# Changing a minibinder against a formyltransferase family protein

The target is a formyltransferase family protein from Gammaproteobacteria, possibly a single domain of it. The binding site spans a helix, several strands and their neighboring loops.

Target sequence: STELTAPGYRSQVAIMVSKADHCLNDLLYRQRIGQLPMDVVAVISNHPDLEPLARWHGIPYHPFPLDPNDKPAQEARVWQVLEESGAELVILARYMQVLSPELCRRLDGWAINIHHSLLPGFKGAKPYH

Starting binder, 63 residues: MKELLRIPDPVGDGLEFTIEEDEDDEEGRFVIRLNGEIIVRKKTKEQAFRVLEILIKFLAENR

Predicted complex (target, then binder):
């Protein structure tokens, strides 16, 4: 059976970005004005650049730069935030770091990659293959 | 699987969405497909419908 908890349920969302701000800015604005039925609970990035944007919206920002000599440690920090934030959907909004196969497997079914090419589009749980 | 909802090309971009119920998968029981490809699984119907609403509204604004 279906377990509905409350009227007006909104998806709990984490957004992963790199340096490009267009998709993040659009998603945060639409959440703020109530157009998208979601609560952004965390922004995760491999760059520090977009912290002011997230801060302006009152959303925790987690910069985890890639250490090319220890990618698993960086991804462990990413995963910890995803677990602790209560996110149930992950939006990859121009996150330019290639995800390890293990992280891809963990995200399968609850992460989408918004493709910002000529036409906006979504990809399944295998964001960068 | 049992189809619950089909939205053929809601924004004119050739993107067709379905929500289906996979009665054999309790944790990912409600499936969103985009042009046949599973992109999201959710435990409850409301979670799946909410995600689809987000996707369609995002696509509508980026036309």
């Amino acid at each position: 059976s279906t377990e509905l908890t409350a009227p007006g349920y909104r998806s709990q969302v984490a957004i992963m970005v790199s340096k490009a701000d267009h998709c993040l800015n659009d998603l945060l604005y639409r959440q703020r004005i109530g157009q998208l039925p979601m609560d952004v609970v965390a922004v995760i990035s491999n760059h520090p650049d977009l912290e002011p944007l997230a801060r302006w919206h009152g959303i925790p920002y987690h910069p985890f730069p890639l250490d090319p000599n220890d990618k698993p440690a960086q991804e462990a920090r990413v995963w910890q935030v995803l677990e602790e934030s209560g996110a149930e959907l992950v939006i990859l909004a121009r996150y330019m770091q290639v995800l390890s196969p293990e992280l891809c497997r963990r995200l399968d079914g609850w992460a989408i990659n918004i493709h910002h090419s000529l036409l906006p589009g979504f990809k399944g749980a295998k964001p960068y293959h | 699987m049992k189809e619950l909802l089909r939205i053929p090309d809601p924004v004119g971009d050739g993107l067709e969405f379905t929500i289906e119920e996979d009665e054999d998968d309790e944790e990912g029981r409600f499936v969103i497909r985009l042009n046949g490809e599973i992109i999201v699984r959710k435990k409850t119907k409301e979670q799946a419908f909410r995600v689809l609403e987000i996707l369609i509204k995002f696509l509508a604004e980026n036309r």

The binder's helix initially lies along target Y9, L27, R30, Q35, P37, M38, L89, I112, I114, P120 and F122. Its fourth strand hydrogen-bonds to the backbone at target E88 and G109.

All structures and binding outcomes here come from computation, with no experimental measurement behind them. Every change is in the binder, and each mutant is built from and compared with the parent, the best design so far.

## 1. R41K and L55F

What do a different base on the fourth strand and an aromatic ring on the helix do?

Prediction: A large loss. K41 keeps the backbone hydrogen bond to target G109. L55 touches target I112 and F122, but F55 retains only I112, suggesting that the ring fits less well, though either change could be responsible.

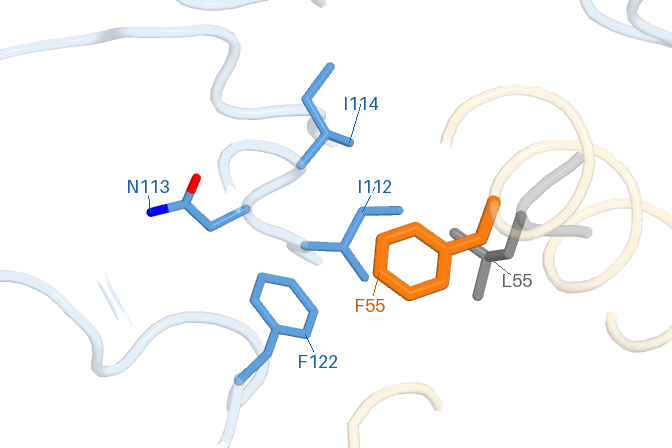
L55F beside target I112, I114 and F122, with the old side chain gray, the new one orange and target residues blue. Here and below, any dashes link polar atoms that lie close in one sampled model; the text counts only contacts that most of the models share.

## 2. E37N, I39P and I54V

How does the binder take these changes to its fourth strand and helix?

Prediction: The effect is strongly negative, with no reliable binding arrangement. In the parent, binder E37 has no lasting contact, I39 grazes the target, and I54 rests on target P37 and M38. Proline may disrupt the strand, and valine offers less hydrophobic surface.

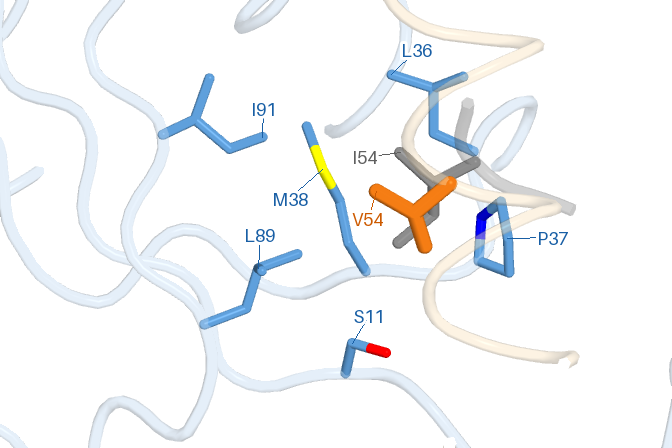
I54V with target L36, P37 and M38.

## 3. E53R and E61L

What follows from replacing two helix glutamates?

Prediction: The mutant ranks far worse. R53 stays against target P37 and adds a hydrogen bond to the target P7 backbone. L61 trades a hydrogen bond with target Q35 for contact with target L36. The binder shifts, and its Q47 and R50 lose their contact and backbone bond, respectively, at target Y9, which may outweigh the gains.

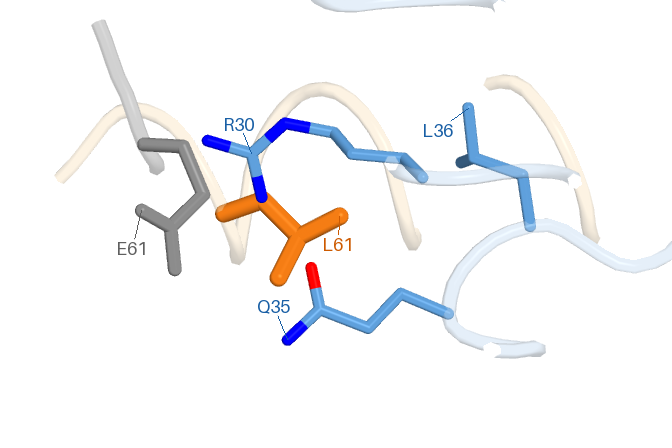
E61L with target R30, Q35 and L36.

## 4. E37Q, K42M and I54H

How do two strand changes fare alongside a helix histidine?

Prediction: They are expected to hurt badly, and the binder's placement becomes uncertain. Methionine lacks the amine available to K42 for bonding to the target E88 backbone. Histidine brings polarity where I54 meets nonpolar target P37 and M38. Either could matter more than the change at binder E37, which has no lasting contact.

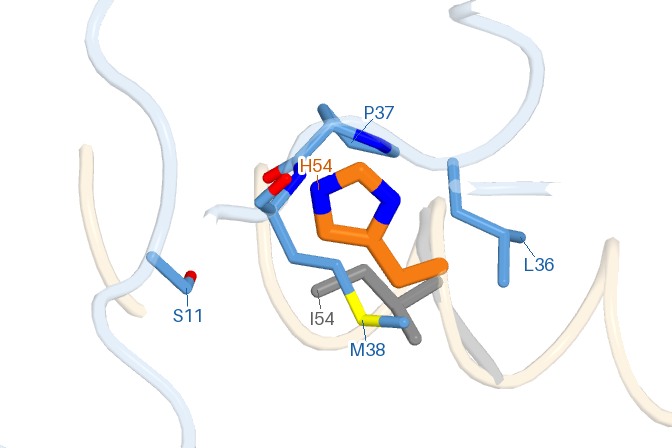
I54H, overlaid on the parent's pose, with target L36, P37 and M38.

## 5. I54L and F58Y

What happens with two conservative helix changes?

Prediction: The mutant ranks worse. L54 adds target L36 to its contacts with P37 and M38. Y58 gains target L36 and a backbone hydrogen bond involving target R30, but leaves target I114. Binder E61 also loses its hydrogen bond to target Q35, so the gains may not cover the costs.

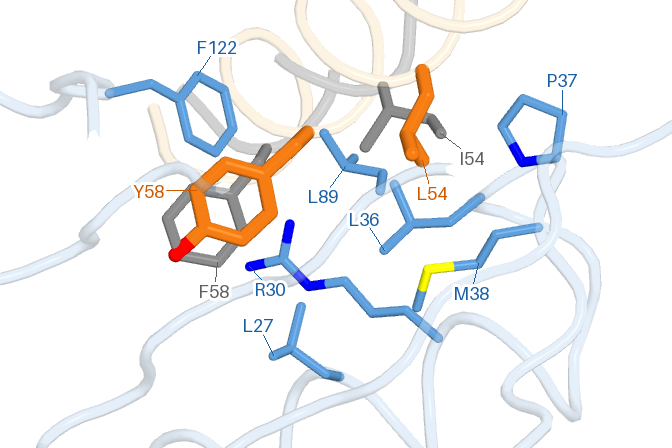
F58Y and I54L with target L27, R30, L36, P37 and M38.

## 6. G28R and V51T

How do a loop arginine and a helix threonine fare?

Prediction: A loss. Unlike the glycine, R28 reaches target D108, forming a salt bridge and a hydrogen bond to its backbone. T51 touches target L89 just as valine does. The contacts do not explain the decline, though losing glycine's flexibility or burying a hydroxyl could contribute.

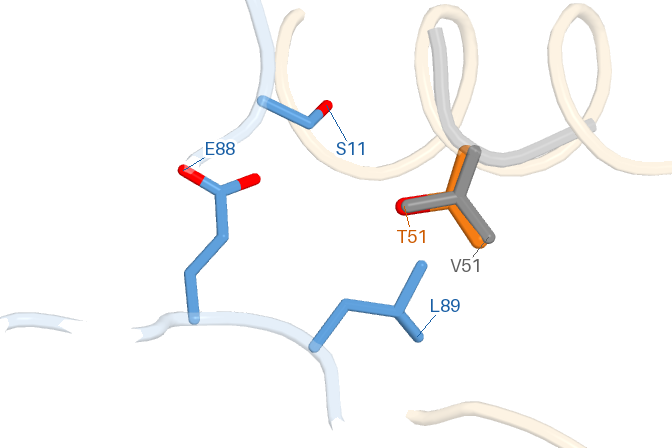
V51T with target S11, E88 and L89.

## 7. E53R, I54L and F58Y

What do these helix changes do in combination?

Prediction: The effect is positive, and this mutant becomes the parent. L54 spans target L36, P37 and M38, while Y58 adds target L36 and keeps L27, I114 and F122. Binder R50 gains target R10 and S11 and a salt bridge to target E88.

Only E53R separates this design from mutant 5, so it makes the difference in this setting. Yet R53 gives up E53's contact with target P37 and has no steady partner. It probably acts indirectly, through charge or helix placement.

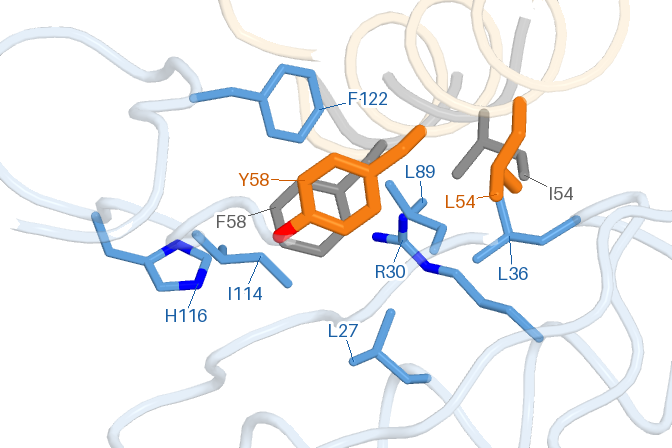
F58Y and I54L with target L27, L36, I114 and F122.

## 8. L34R, L54A and L55A

What comes of replacing leucines on the third strand and helix?

Prediction: A large loss, with no dependable pose. In the parent, L34 and L55 meet target F122, and L54 covers target L36, P37 and M38. The alanines remove much of that nonpolar surface, while arginine adds charge, plausibly undermining both packing and fold.

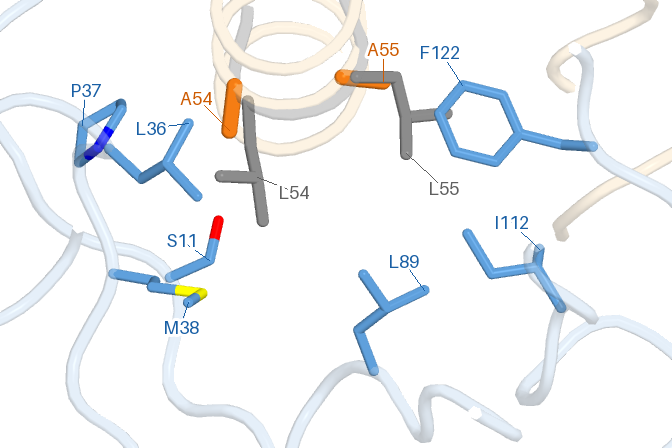
L54A and L55A, overlaid on the parent's pose, with target L36, P37, M38 and F122.

## 9. R50Y, L54P and E61D

How does the helix respond to tyrosine, proline and aspartate?

Prediction: The mutant ranks far worse and cannot be placed reliably. Tyrosine cannot reproduce R50's salt bridge to target E88, proline probably distorts the helix at target P37, and aspartate shortens the side chain beside target Q35. Their separate costs are unknown.

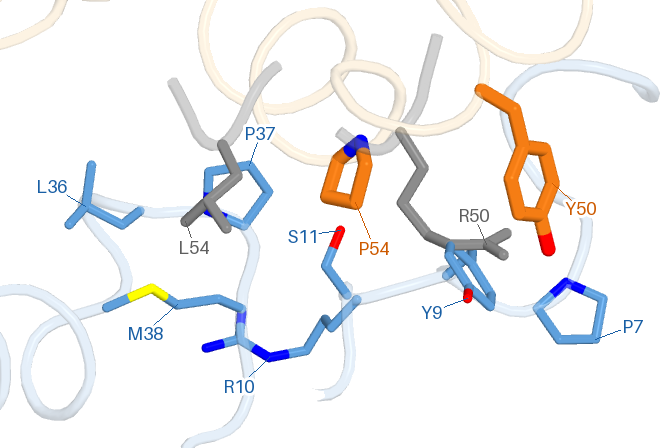
R50Y and L54P with target Y9, R10, S11, L36, P37 and M38.

## 10. E37K and K57R

What do a strand charge reversal and a different helix base do?

Prediction: The effect is strongly negative, leaving the pose uncertain. Binder E37 only brushes target K123, and K57 lies against target P37. A lysine near target K123 might be repelled, but these sparse contacts hardly explain so large a loss.

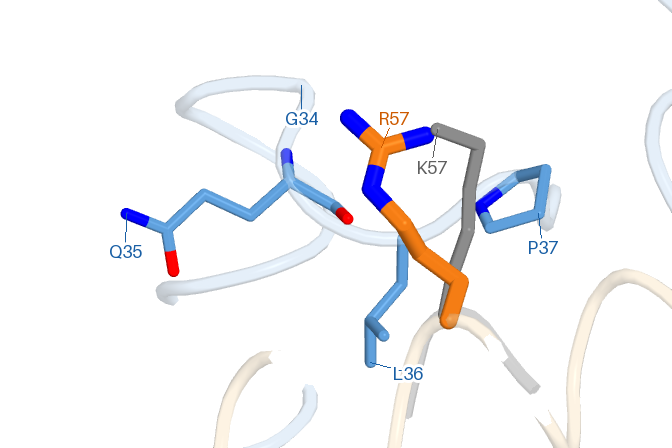
K57R with target Q35, L36 and P37.

## 11. K42V, R50K and Y58F

How does a strand valine fare with two conservative helix changes?

Prediction: The set is expected to hurt badly, and no convincing complex emerges. Binder K42 and R50 both engage target E88 in the parent, so changing them together may loosen that anchor. F58 drops the hydroxyl from the ring beside target L27 and I114, although the starting design docks with phenylalanine there.

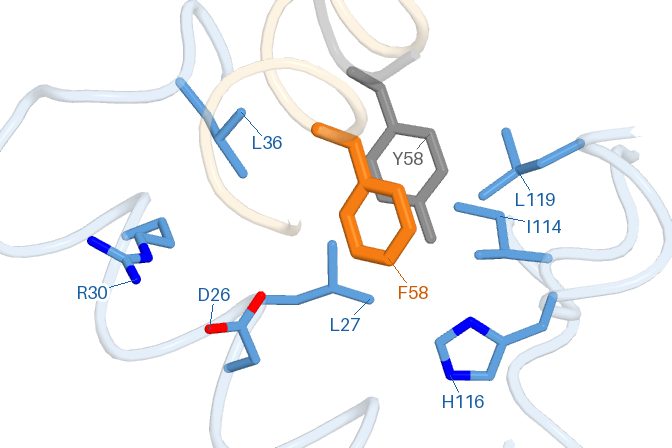
Y58F with target L27, L36 and I114.

## 12. R50K, L55F and Y58W

What happens with a lysine and larger aromatics on the helix?

Prediction: A large loss, without a trustworthy pose. The parent's L55 and Y58 both touch target F122, so enlarging both may crowd the interface. Lysine keeps R50's charge but may pair less well with target E88.

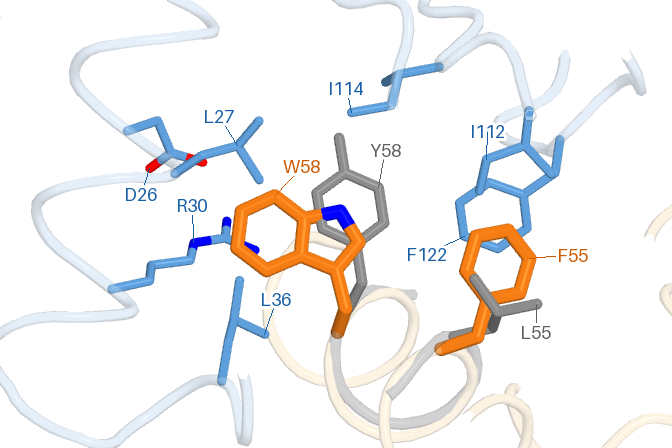
Y58W and L55F, overlaid on the parent's pose, with target L27, I112, I114 and F122.

## 13. E16D and E61L

What do a shorter acid on the second strand and a leucine near the helix end do?

Prediction: A gain, making this mutant the parent. Position 16 has no steady target contact before or after. L61 loses a backbone hydrogen bond involving target R30 but nestles against target R30, Q35 and L36. Binder L55 and L59 gain target L118 and I39 gains target P120, while binder L34, L55 and Y58 leave target F122.

Leucine's nonpolar packing is a plausible cause, though it is not isolated from E16D. Its presence in mutant 3 suggests that any benefit depends on context.

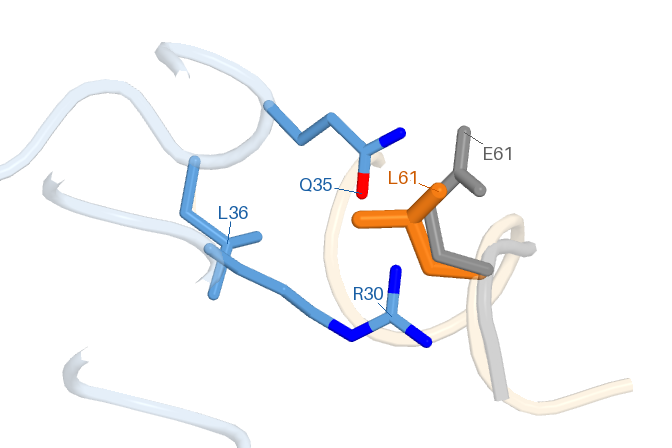
E61L with target R30, Q35 and L36.

## 14. V40A and R41K

How do neighboring changes on the fourth strand fare?

Prediction: The mutant ranks far worse. A40 loses valine's light contacts with target L89 and I112, while K41 keeps the backbone bond to target G109. The binder shifts, and its I39 leaves target P120. As in mutant 1, preserving that bond is not enough, so the side chains probably matter too.

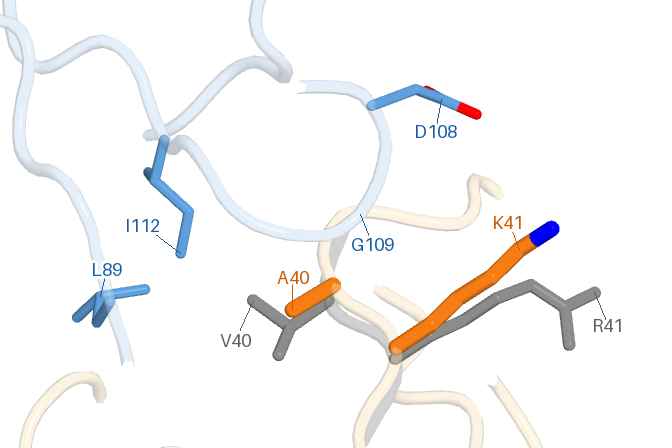
R41K and V40A with target L89, G109 and I112.

## 15. I39K and L61K

What do lysines on the fourth strand and helix do?

Prediction: The effect is strongly negative. K39 loses isoleucine's contact with target P120 and only skims nearby residues. K61 keeps target R30 and Q35 but loses L36. Charge seems ill suited to these nonpolar contacts, and target R30 may repel K61.

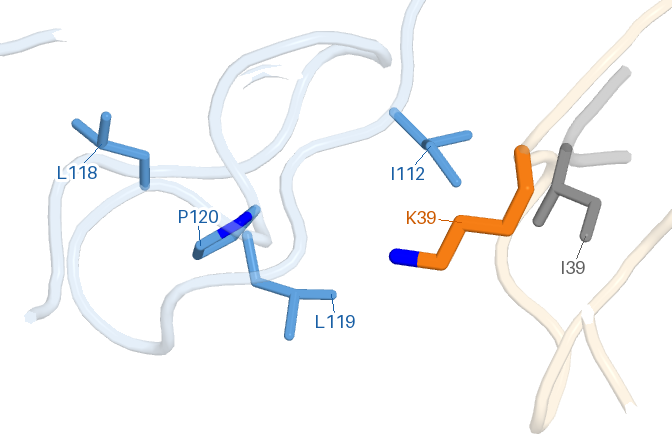
I39K with target I112, L118, L119 and P120.

## 16. K45M, E46G and R53E

What follows from these changes in the first half of the helix?

Prediction: A large loss. None of the original residues has a steady target contact, and among the replacements only E53 grazes target P37. Contacts therefore explain little. Glycine may weaken the helix, and reversing E53R may undo the benefit seen in mutant 7.

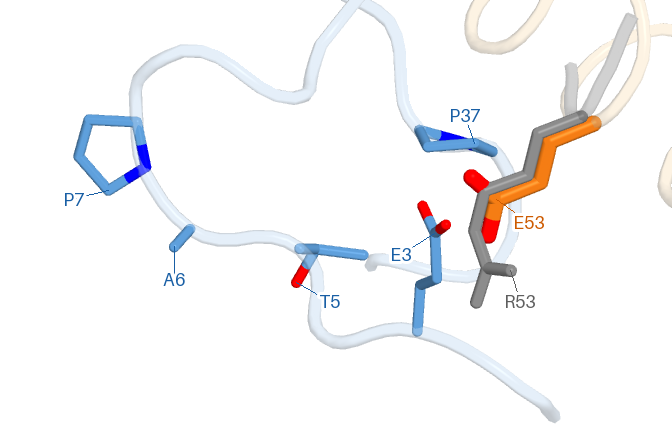
R53E with target E3, P7 and P37.

## 17. L34D, V40F and R41P

How do the third and fourth strands take these changes?

Prediction: They are expected to hurt badly. D34 loses leucine's contact with target L118. F40 presses against target G109 and I112, but P41, lacking an amide hydrogen, loses the backbone bond to target G109. The binder shifts, and its Y58 leaves target L27. Disrupted strand pairing is one likely contributor.

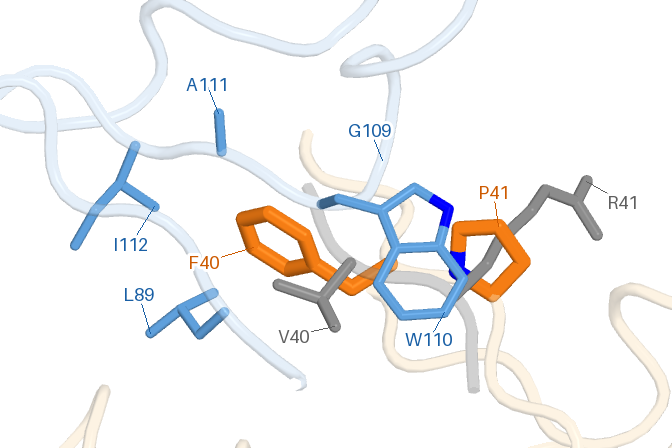
V40F and R41P with target L89, G109 and I112.

## 18. I39L and V51T

What happens with a strand leucine and a helix threonine?

Prediction: The effect is roughly neutral, and the parent stays. L39 exchanges target P120 for I112, F122 and K123, while T51 keeps target L89. Binder L55 moves from target L118 to F122. These trades may balance, or leucine may offset a cost from threonine.

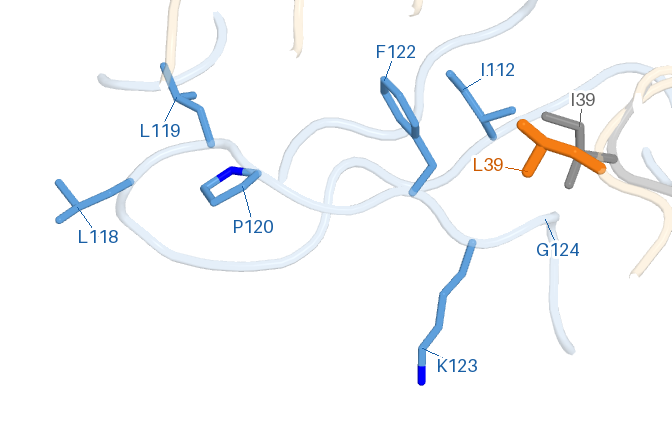
I39L with target I112, P120, F122 and K123.

## What this target wants

Mutant 13 is the best overall, carrying E16D, E53R, I54L, F58Y and E61L. It ranks far better than the start, with a confidently predicted interface.

Final binder: MKELLRIPDPVGDGLDFTIEEDEDDEEGRFVIRLNGEIIVRKKTKEQAFRVLRLLIKYLALNR

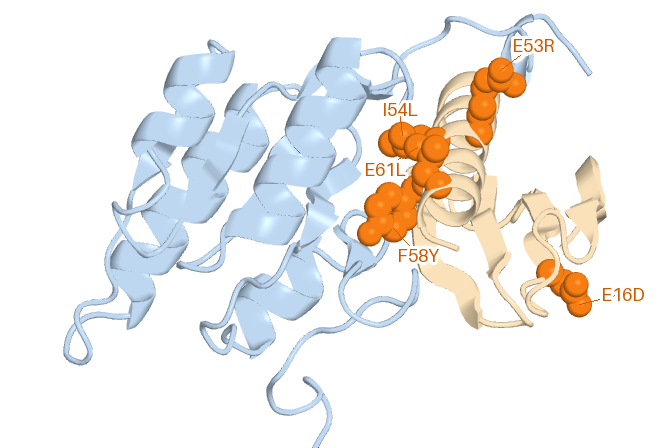
The final complex, with the target pale blue, the binder pale orange and side chains that differ from the start as orange spheres.

The predictions favor a hydrophobic helix face: binder V51 on target L89, L54 on target L36, P37 and M38, Y58 on target L27, L36, I114 and L118, and L61 beside target R30, Q35 and L36. Binder F17, L34, L55 and L59 gather around target L118, while position 39 suits isoleucine or perhaps leucine.

They also favor keeping the polar anchors: binder R50's salt bridge to target E88, K42's hydrogen bond to that residue's backbone, and R41's backbone pairing with target G109. Binder R53 appears to help indirectly alongside L54 and Y58.

The predictions disfavor designs with proline in the contacting strand or helix, charge at the hydrophobic positions, smaller residues at binder 54, or phenylalanine at binder 55. Because the changes come in groups, these preferences are inferences that may depend on the rest of the binder.